# A minibinder for a CARDB domain-containing protein

The target is a CARDB domain-containing protein from Rhodocytophaga.

Target sequence: MGLGLMCSLSALCQTTVVGKSNRIYVKVSKEPPAQKAELSYSRVIFKDPNKNQSIDPAEETTVDFTVMNEGKAKSQNLLIKAYASNEIKGLVFANEITIEGLEPGKSKEISIPVTGTRSLEAGTANIIVEIRQEYEYDPDQIEINVLTEELKN

Starting binder: ENFELKVVLKPDGSIVVYIFKDGEVLMAFNFSLPMVIDEEELKVGFVDIRTRHSILDGKLYRLLVWFTLVEIDGEYYYEVEAELLKINQ

The predicted pose of the binder on its target:
């Protein structure tokens, strides 16, 4: 069964705090807030058909994740792109993807191709996935580090 | 204990909770502030709790975000903070 079944029996689940945030204070507005999409990102996985954790030369891999709209308004169209924040020779990312806006409670699985060419250099790629609602300025970001390999022998 | 969380107020009045691992942004969750329709409904100490779930490397995590109504110097604020829980299966 899904995550909902596990969570509905939370008194039987053991949990461990693995992170705590800062605290902020936001002044209460007396104007009703506009209803907004509330996007969440889960199941972030790097998929490597040849190895569990690296990009090889001449290999097509993906960064996969699920986006869900947990808010009460439909999201705008989503513009999704990935890139390395550090320069890695021979690492190629797909063009920006446009996804139709998500209705409240809906989710979508996204798969972003990441390709190593034959000239791929060995190192660590700092991959950024940006998800932006088309009329918003600031994207949400997902960041992962993935090893790269060079041609052997 | 190996994740850093940061709650940030965005210019549009919404908040985002970033989850970092090893200094890198791993996930981000956006939240709208709780709706206040009537000033008479403002009760100091009221808590609105939001949750989100994520799977990372086959492990289930739950994000909790608290919005607590407080009064500071005659003005009302939401005190906002978050926790990430690993759900042991």
């Amino acid at each position: 069964m899904g995550l909902g079944l596990m969570c509905s029996l939370s008194a039987l689940c053991q949990t461990t705090v693995v992170g705590k945030s800062n605290r902020i204070y936001v002044k209460v507005s007396k104007e009703p807030p506009a209803q907004k999409a509330e996007l969440s990102y889960s199941r972030v996985i790097f998929k490597d058909p040849n190895k569990n954790q690296s990009i090889d030369p001449a290999e097509e891999t993906t960064v996969d994740f699920t986006v869900m709209n947990e808010g009460k308004a439909k999201s705008q169209n989503l513009l999704i792109k990935a890139y390395a924040s550090n320069e890695i020779k021979g690492l190629v990312f797909a063009n920006e993807i446009t996804i139709e806006g998500l209705e409240p409670g809906k989710s979508k699985e996204i798969s972003i191709p990441v390709t190593g060419t034959r000239s791929l250099e060995a190192g660590t790629a700092n991959i950024i996935v940006e998800i932006r609602q088309e009329y918003e300025y600031d994207p949400d970001q997902i960041e992962i580090n993935v090893l790269t390999e060079e041609l052997k022998n | 204990e190996n994740f850093e969380l940061k709650v940030v107020l965005k210019p549009d009045g919404s908040i985002v909770v970033y989850i970092f691992k090893d200094g890198e942004v791993l996930m981000a969750f956006n939240f709208s502030l709780p709706m206040v329709i009537d000033e008479e409904e403002l009760k100091v100490g009221f808590v609105d709790i939001r949750t989100r779930h994520s799977i990372l490397d086959g492990k289930l995590y739950r994000l909790l975000v608290w919005f607590t109504l407080v009064e500071i110097d005659g003005e009302y604020y939401y005190e906002v903070e978050a926790e990430l829980l690993k759900i042991n299966q």

Every structure and outcome here comes from computer prediction, and none is measured in an assay.

## The binder's sixth strand

Problem: What does A82Q, in the binder's sixth strand, do to the starting design?

Solution: The modelled interaction gets much weaker. A82 makes backbone hydrogen bonds with target S21, whereas with glutamine the binder has no reliably predicted placement. The longer side chain may not fit where the two backbones meet, though no dependable structure confirms this. The starting design remains the current lead.

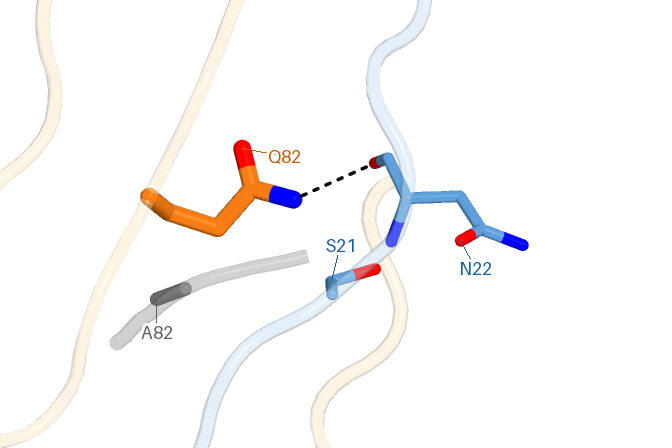
A82Q beside target S21 and N22, with the old side chain gray, the new one orange and target residues blue. Only one of the repeated predictions is pictured each time, with dashes for its possible hydrogen bonds; the text follows the consensus of the predictions, so the two can differ.

## The loop after the third strand, and positions elsewhere

Problem: How does the binder fare with I37F and D38N, neighbors in a loop?

Solution: The prediction is about level with the current lead. Neither position holds a steady contact with the target, before or after. The binder's placement shifts, but to no evident advantage, and neither substitution is kept.

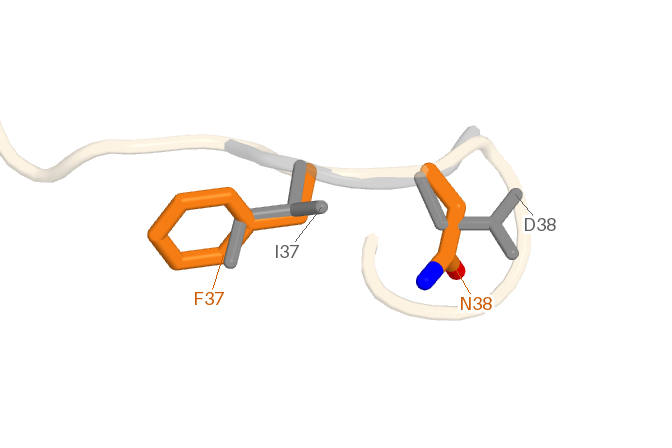
I37F and D38N, with the old binder overlaid on the new pose and no target residue near enough to draw.

Problem: What if I37F is paired with F20K, in the second strand?

Solution: The modelled interaction is essentially unchanged. Trading an aromatic ring for a positive charge is a big chemical step, but neither residue at binder position 20 engages the target consistently. Nor does position 37, which probably explains the indifference.

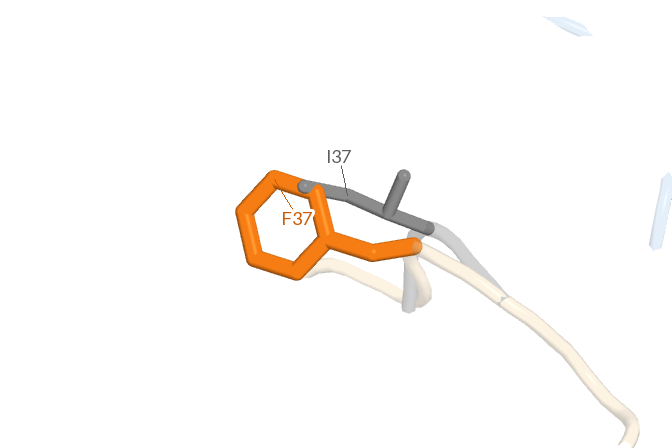
I37F, with the old binder overlaid on the new pose and no target residue within drawing range.

Problem: And if I37F comes with L42Y, another loop substitution?

Solution: This variant also ties in the prediction. Binder L42 only grazes target V28, while the larger tyrosine rests against it, and F37 still has no steady partner. Elsewhere, binder L5 loses its packing against target K20. A new contact does not guarantee a better design.

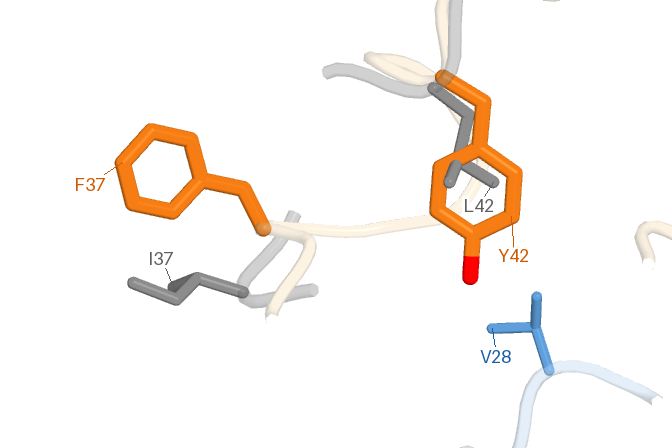
L42Y and I37F with target V28, the old binder overlaid on the new pose.

Problem: What does I37F do alone?

Solution: It leaves the modelled interaction where it was. Neither isoleucine nor phenylalanine makes lasting contact here, so the ring apparently has no target surface to cover.

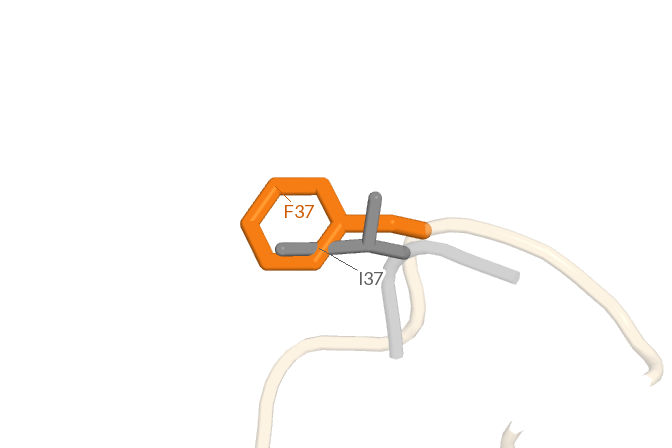
I37F, shown with the old binder superposed on the new pose and no target residue close by.

Problem: What about L42Y by itself?

Solution: Again the prediction shows no real difference. This time the tyrosine does not settle against target V28, which the leucine brushes. The packing seen in the paired variant is therefore not a dependable feature of Y42.

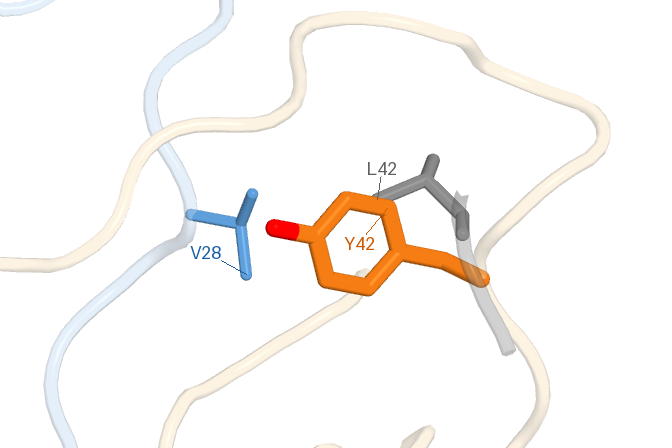
L42Y near target V28.

## The binder's sheet, loops and N-terminus

Problem: How does L60A, which shortens a side chain in the fifth strand, compare?

Solution: It draws with the current lead in the prediction. Neither leucine nor alanine is in steady contact with the target, so the lost hydrophobic bulk seems not to serve the interface.

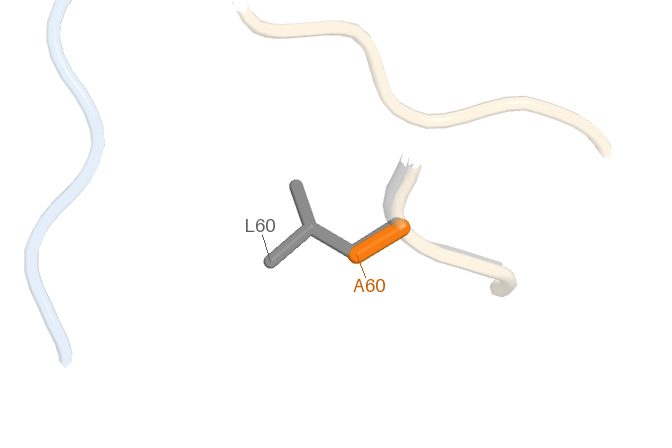
L60A, with the old binder overlaid on the new pose and no target residue near enough to show.

Problem: What follows from A28I in the third strand together with L84A in the sixth?

Solution: The modelled interaction holds roughly steady. Binder position 28 has no regular partner in either form. A84 gives up the leucine's packing on target V18 but keeps the backbone hydrogen bonds to V18 and G19. Binder K86 also leaves V18, and binder E83 loses its salt bridge to target K20. Backbone pairing may matter more here than these side-chain contacts.

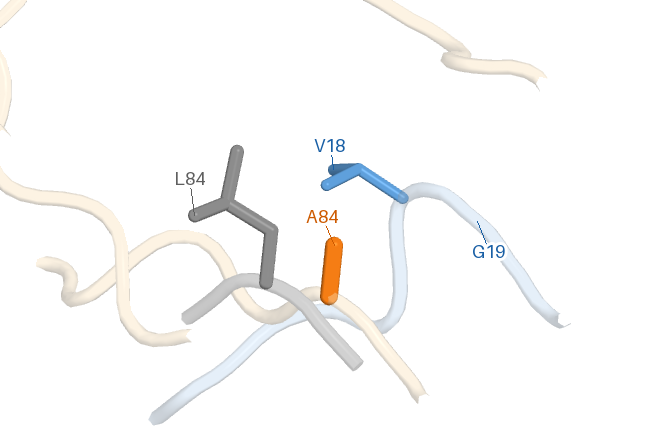
L84A beside target V18 and G19.

Problem: What happens when M35N puts a polar side chain in a binder loop?

Solution: The variant comes out neither ahead nor behind in the prediction. Asparagine lies against target P33 just as methionine does, suggesting that this contact does not need a long hydrophobic side chain.

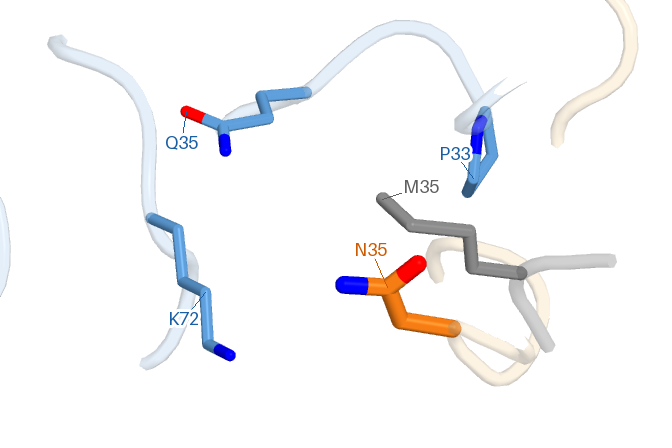
M35N with target P33, Q35 and K72.

Problem: How do E1K at the N-terminus and S54A in the fourth strand fare?

Solution: Together they make little predicted difference. Binder residue 1 only skims target V18 with either charge, and position 54 has no steady contact. Binder L5 comes off target K20 and binder K86 off V18, at no apparent cost.

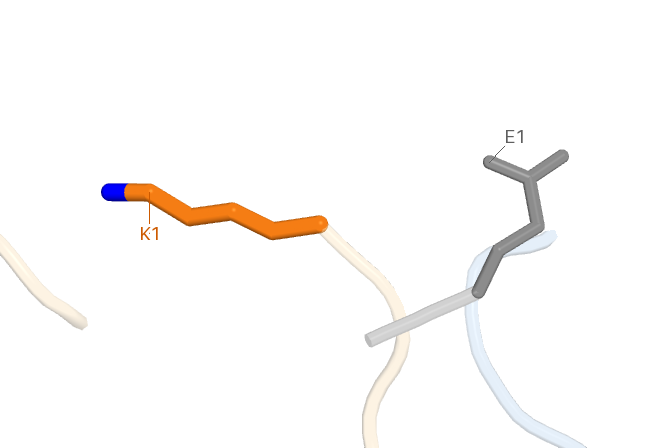
E1K, with the old binder overlaid on the new pose and no target residue within drawing range.

Problem: What comes of S54T and I55L, side by side in the fourth strand?

Solution: The modelled interaction stays much the same. Both substitutions are conservative, and neither position holds on to the target. Binder W66 picks up target M1, while the E83 salt bridge to target K20 and the K86 packing on target V18 disappear. These rearrangements have no clear net effect.

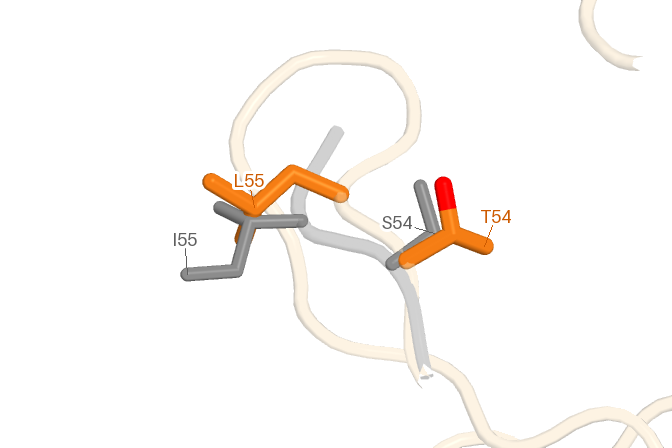
I55L and S54T, with the old binder superposed on the new pose and no target residue close enough to draw.

Problem: What does the hydrophobic substitution E1L do at the N-terminus?

Solution: The prediction is again on a par with the current lead. Leucine loses the glutamate's glancing contact with target V18 and finds no replacement, although binder I87 now meets target C7. Acidic, basic and hydrophobic residues all seem acceptable at position 1. The starting design is still the current lead.

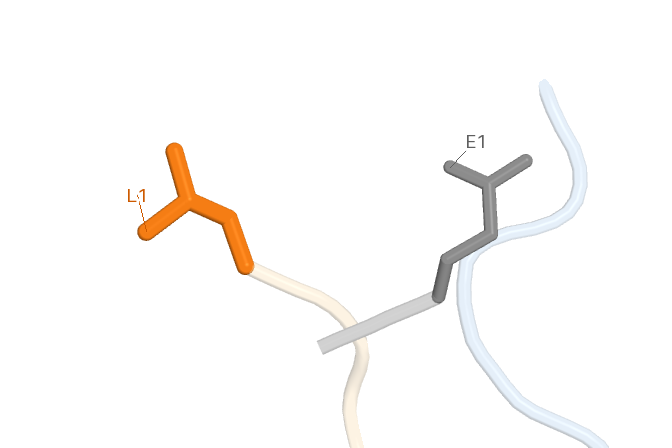
E1L, with the old binder overlaid on the new pose and no target residue nearby.

## The second to fourth strands and their loops

Problem: What is the effect of E24A in the third strand with H53D in the fourth?

Solution: The modelled interaction gets much stronger. Binder E24 has no steady contact, but A24 sits against target E143. More of the target is engaged as well: binder K10 forms a salt bridge with D140, V25 packs against I142, and M27 against S42. Position 53 makes no steady contact as histidine or aspartate.

A plausible reading is that removing a negative charge lets this edge of the binder approach an acidic stretch of the target. The substitutions arrive together, however, so neither can take sole credit. Both are carried forward in the new current lead.

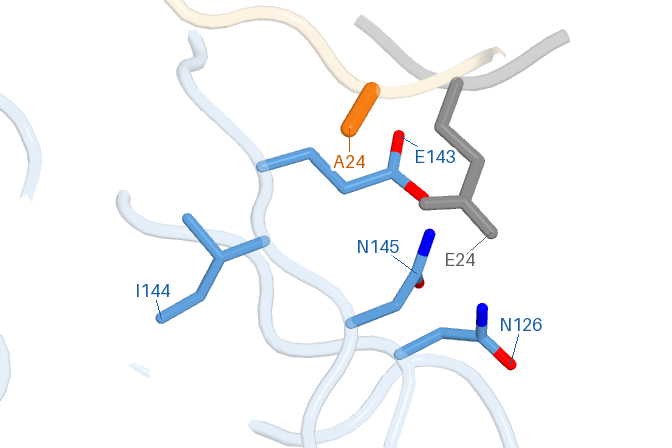
E24A with target N126, E143, I144 and N145.

Problem: On this current lead, what does the loop substitution E39D do?

Solution: The predicted interaction hardly moves. Binder E39 forms a salt bridge with target K30, which aspartate, one carbon shorter, does not maintain. Binder E75 also stops packing against target K27. The bridge appears dispensable, perhaps because it is exposed to water, and E39 stays.

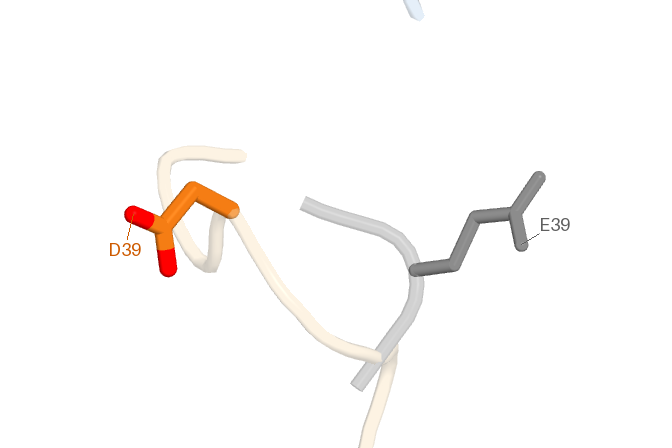
E39D, with the old binder overlaid on the new pose and no target residue near enough to draw.

Problem: How does Y18W, in the second strand, compare?

Solution: It comes out ahead in the prediction. Binder Y18 only brushes target P139, D140 and Q141, whereas tryptophan packs against Q141 and I142. Its broader ring probably covers surface that tyrosine can scarcely reach.

The neighboring strand adjusts too. Binder V25 loses its packing on target I142 and its backbone hydrogen bond with E143. Binder L26 gains backbone hydrogen bonds with target R43 and V44, and F29 meets target E70. Y18W joins the current lead.

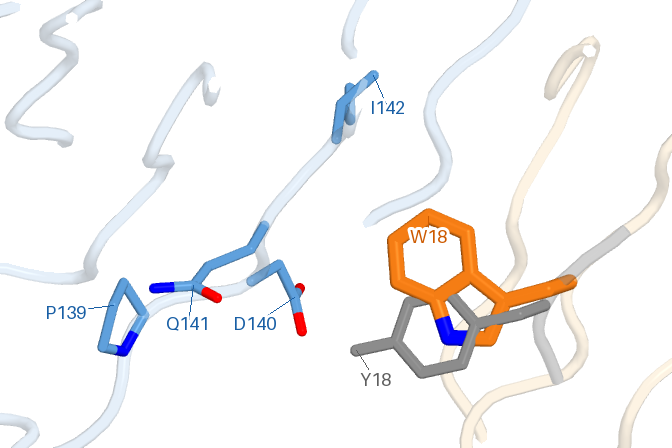
Y18W against target P139, D140, Q141 and I142.

Problem: What happens when A24E restores the original glutamate, together with I37F?

Solution: The variant falls far behind in the prediction. Neither position has a steady target contact before or after, yet the binder shifts. Its K10 loses the salt bridge to target D140, and its P11 leaves target D138. Binder D12 also moves away from the like charge of target E136, evidently without making up the loss.

Since I37F alone is neutral in the starting design, suspicion falls on A24E, although this variant does not isolate it. Repulsion from the acidic stretch around target E143 would fit both this result and the earlier gain with E24A. Neither substitution is kept.

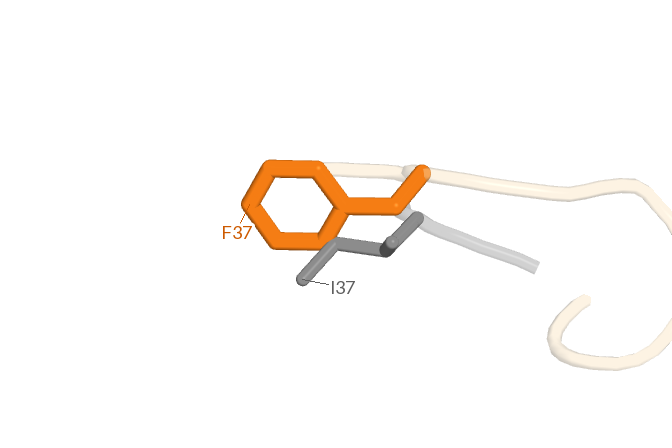
I37F, with the old binder superposed on the new pose and no target residue within drawing range.

## The whole interface

The best design carries Y18W, E24A and H53D. It comes out far ahead of the start in the prediction, and its interface is modelled with confidence.

Final binder: ENFELKVVLKPDGSIVVWIFKDGAVLMAFNFSLPMVIDEEELKVGFVDIRTRDSILDGKLYRLLVWFTLVEIDGEYYYEVEAELLKINQ

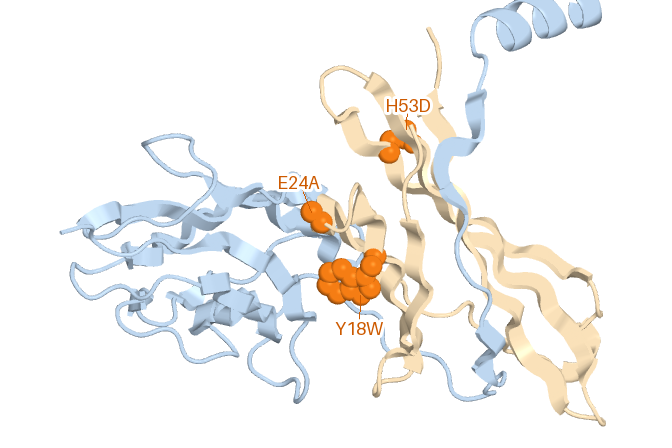
The final complex, with the target pale blue, the binder pale orange and side chains that differ from the start as orange spheres.

What does this target want? The predictions favor backbone pairing along two stretches. Binder Y76 to N88 runs beside target Q14 to V28, with Y76, Y77, Y78 and V80 offering aromatic or hydrophobic surface to target I24 through V28. Acidic E75 meets target K27, and E79 and E81 meet R23. Most of these side chains are untested, but position 82 favors small alanine over glutamine.

Along the other stretch, binder L26, A28 and N30 pair with target L39 to V44. Here the predictions favor a broad aromatic ring at binder position 18, against target Q141 and I142, and probably a small, uncharged residue at position 24. Positive side chains complement the target's acids, with binder K10 at D140 and R52 at E38 and E70. D53 is retained, but its own contribution is unknown.

The substitutions tried at binder positions 1, 35, 37, 39 and 42 offer no predicted gain. What the predictions disfavor is glutamine at position 82 and, most likely, a negative charge at position 24.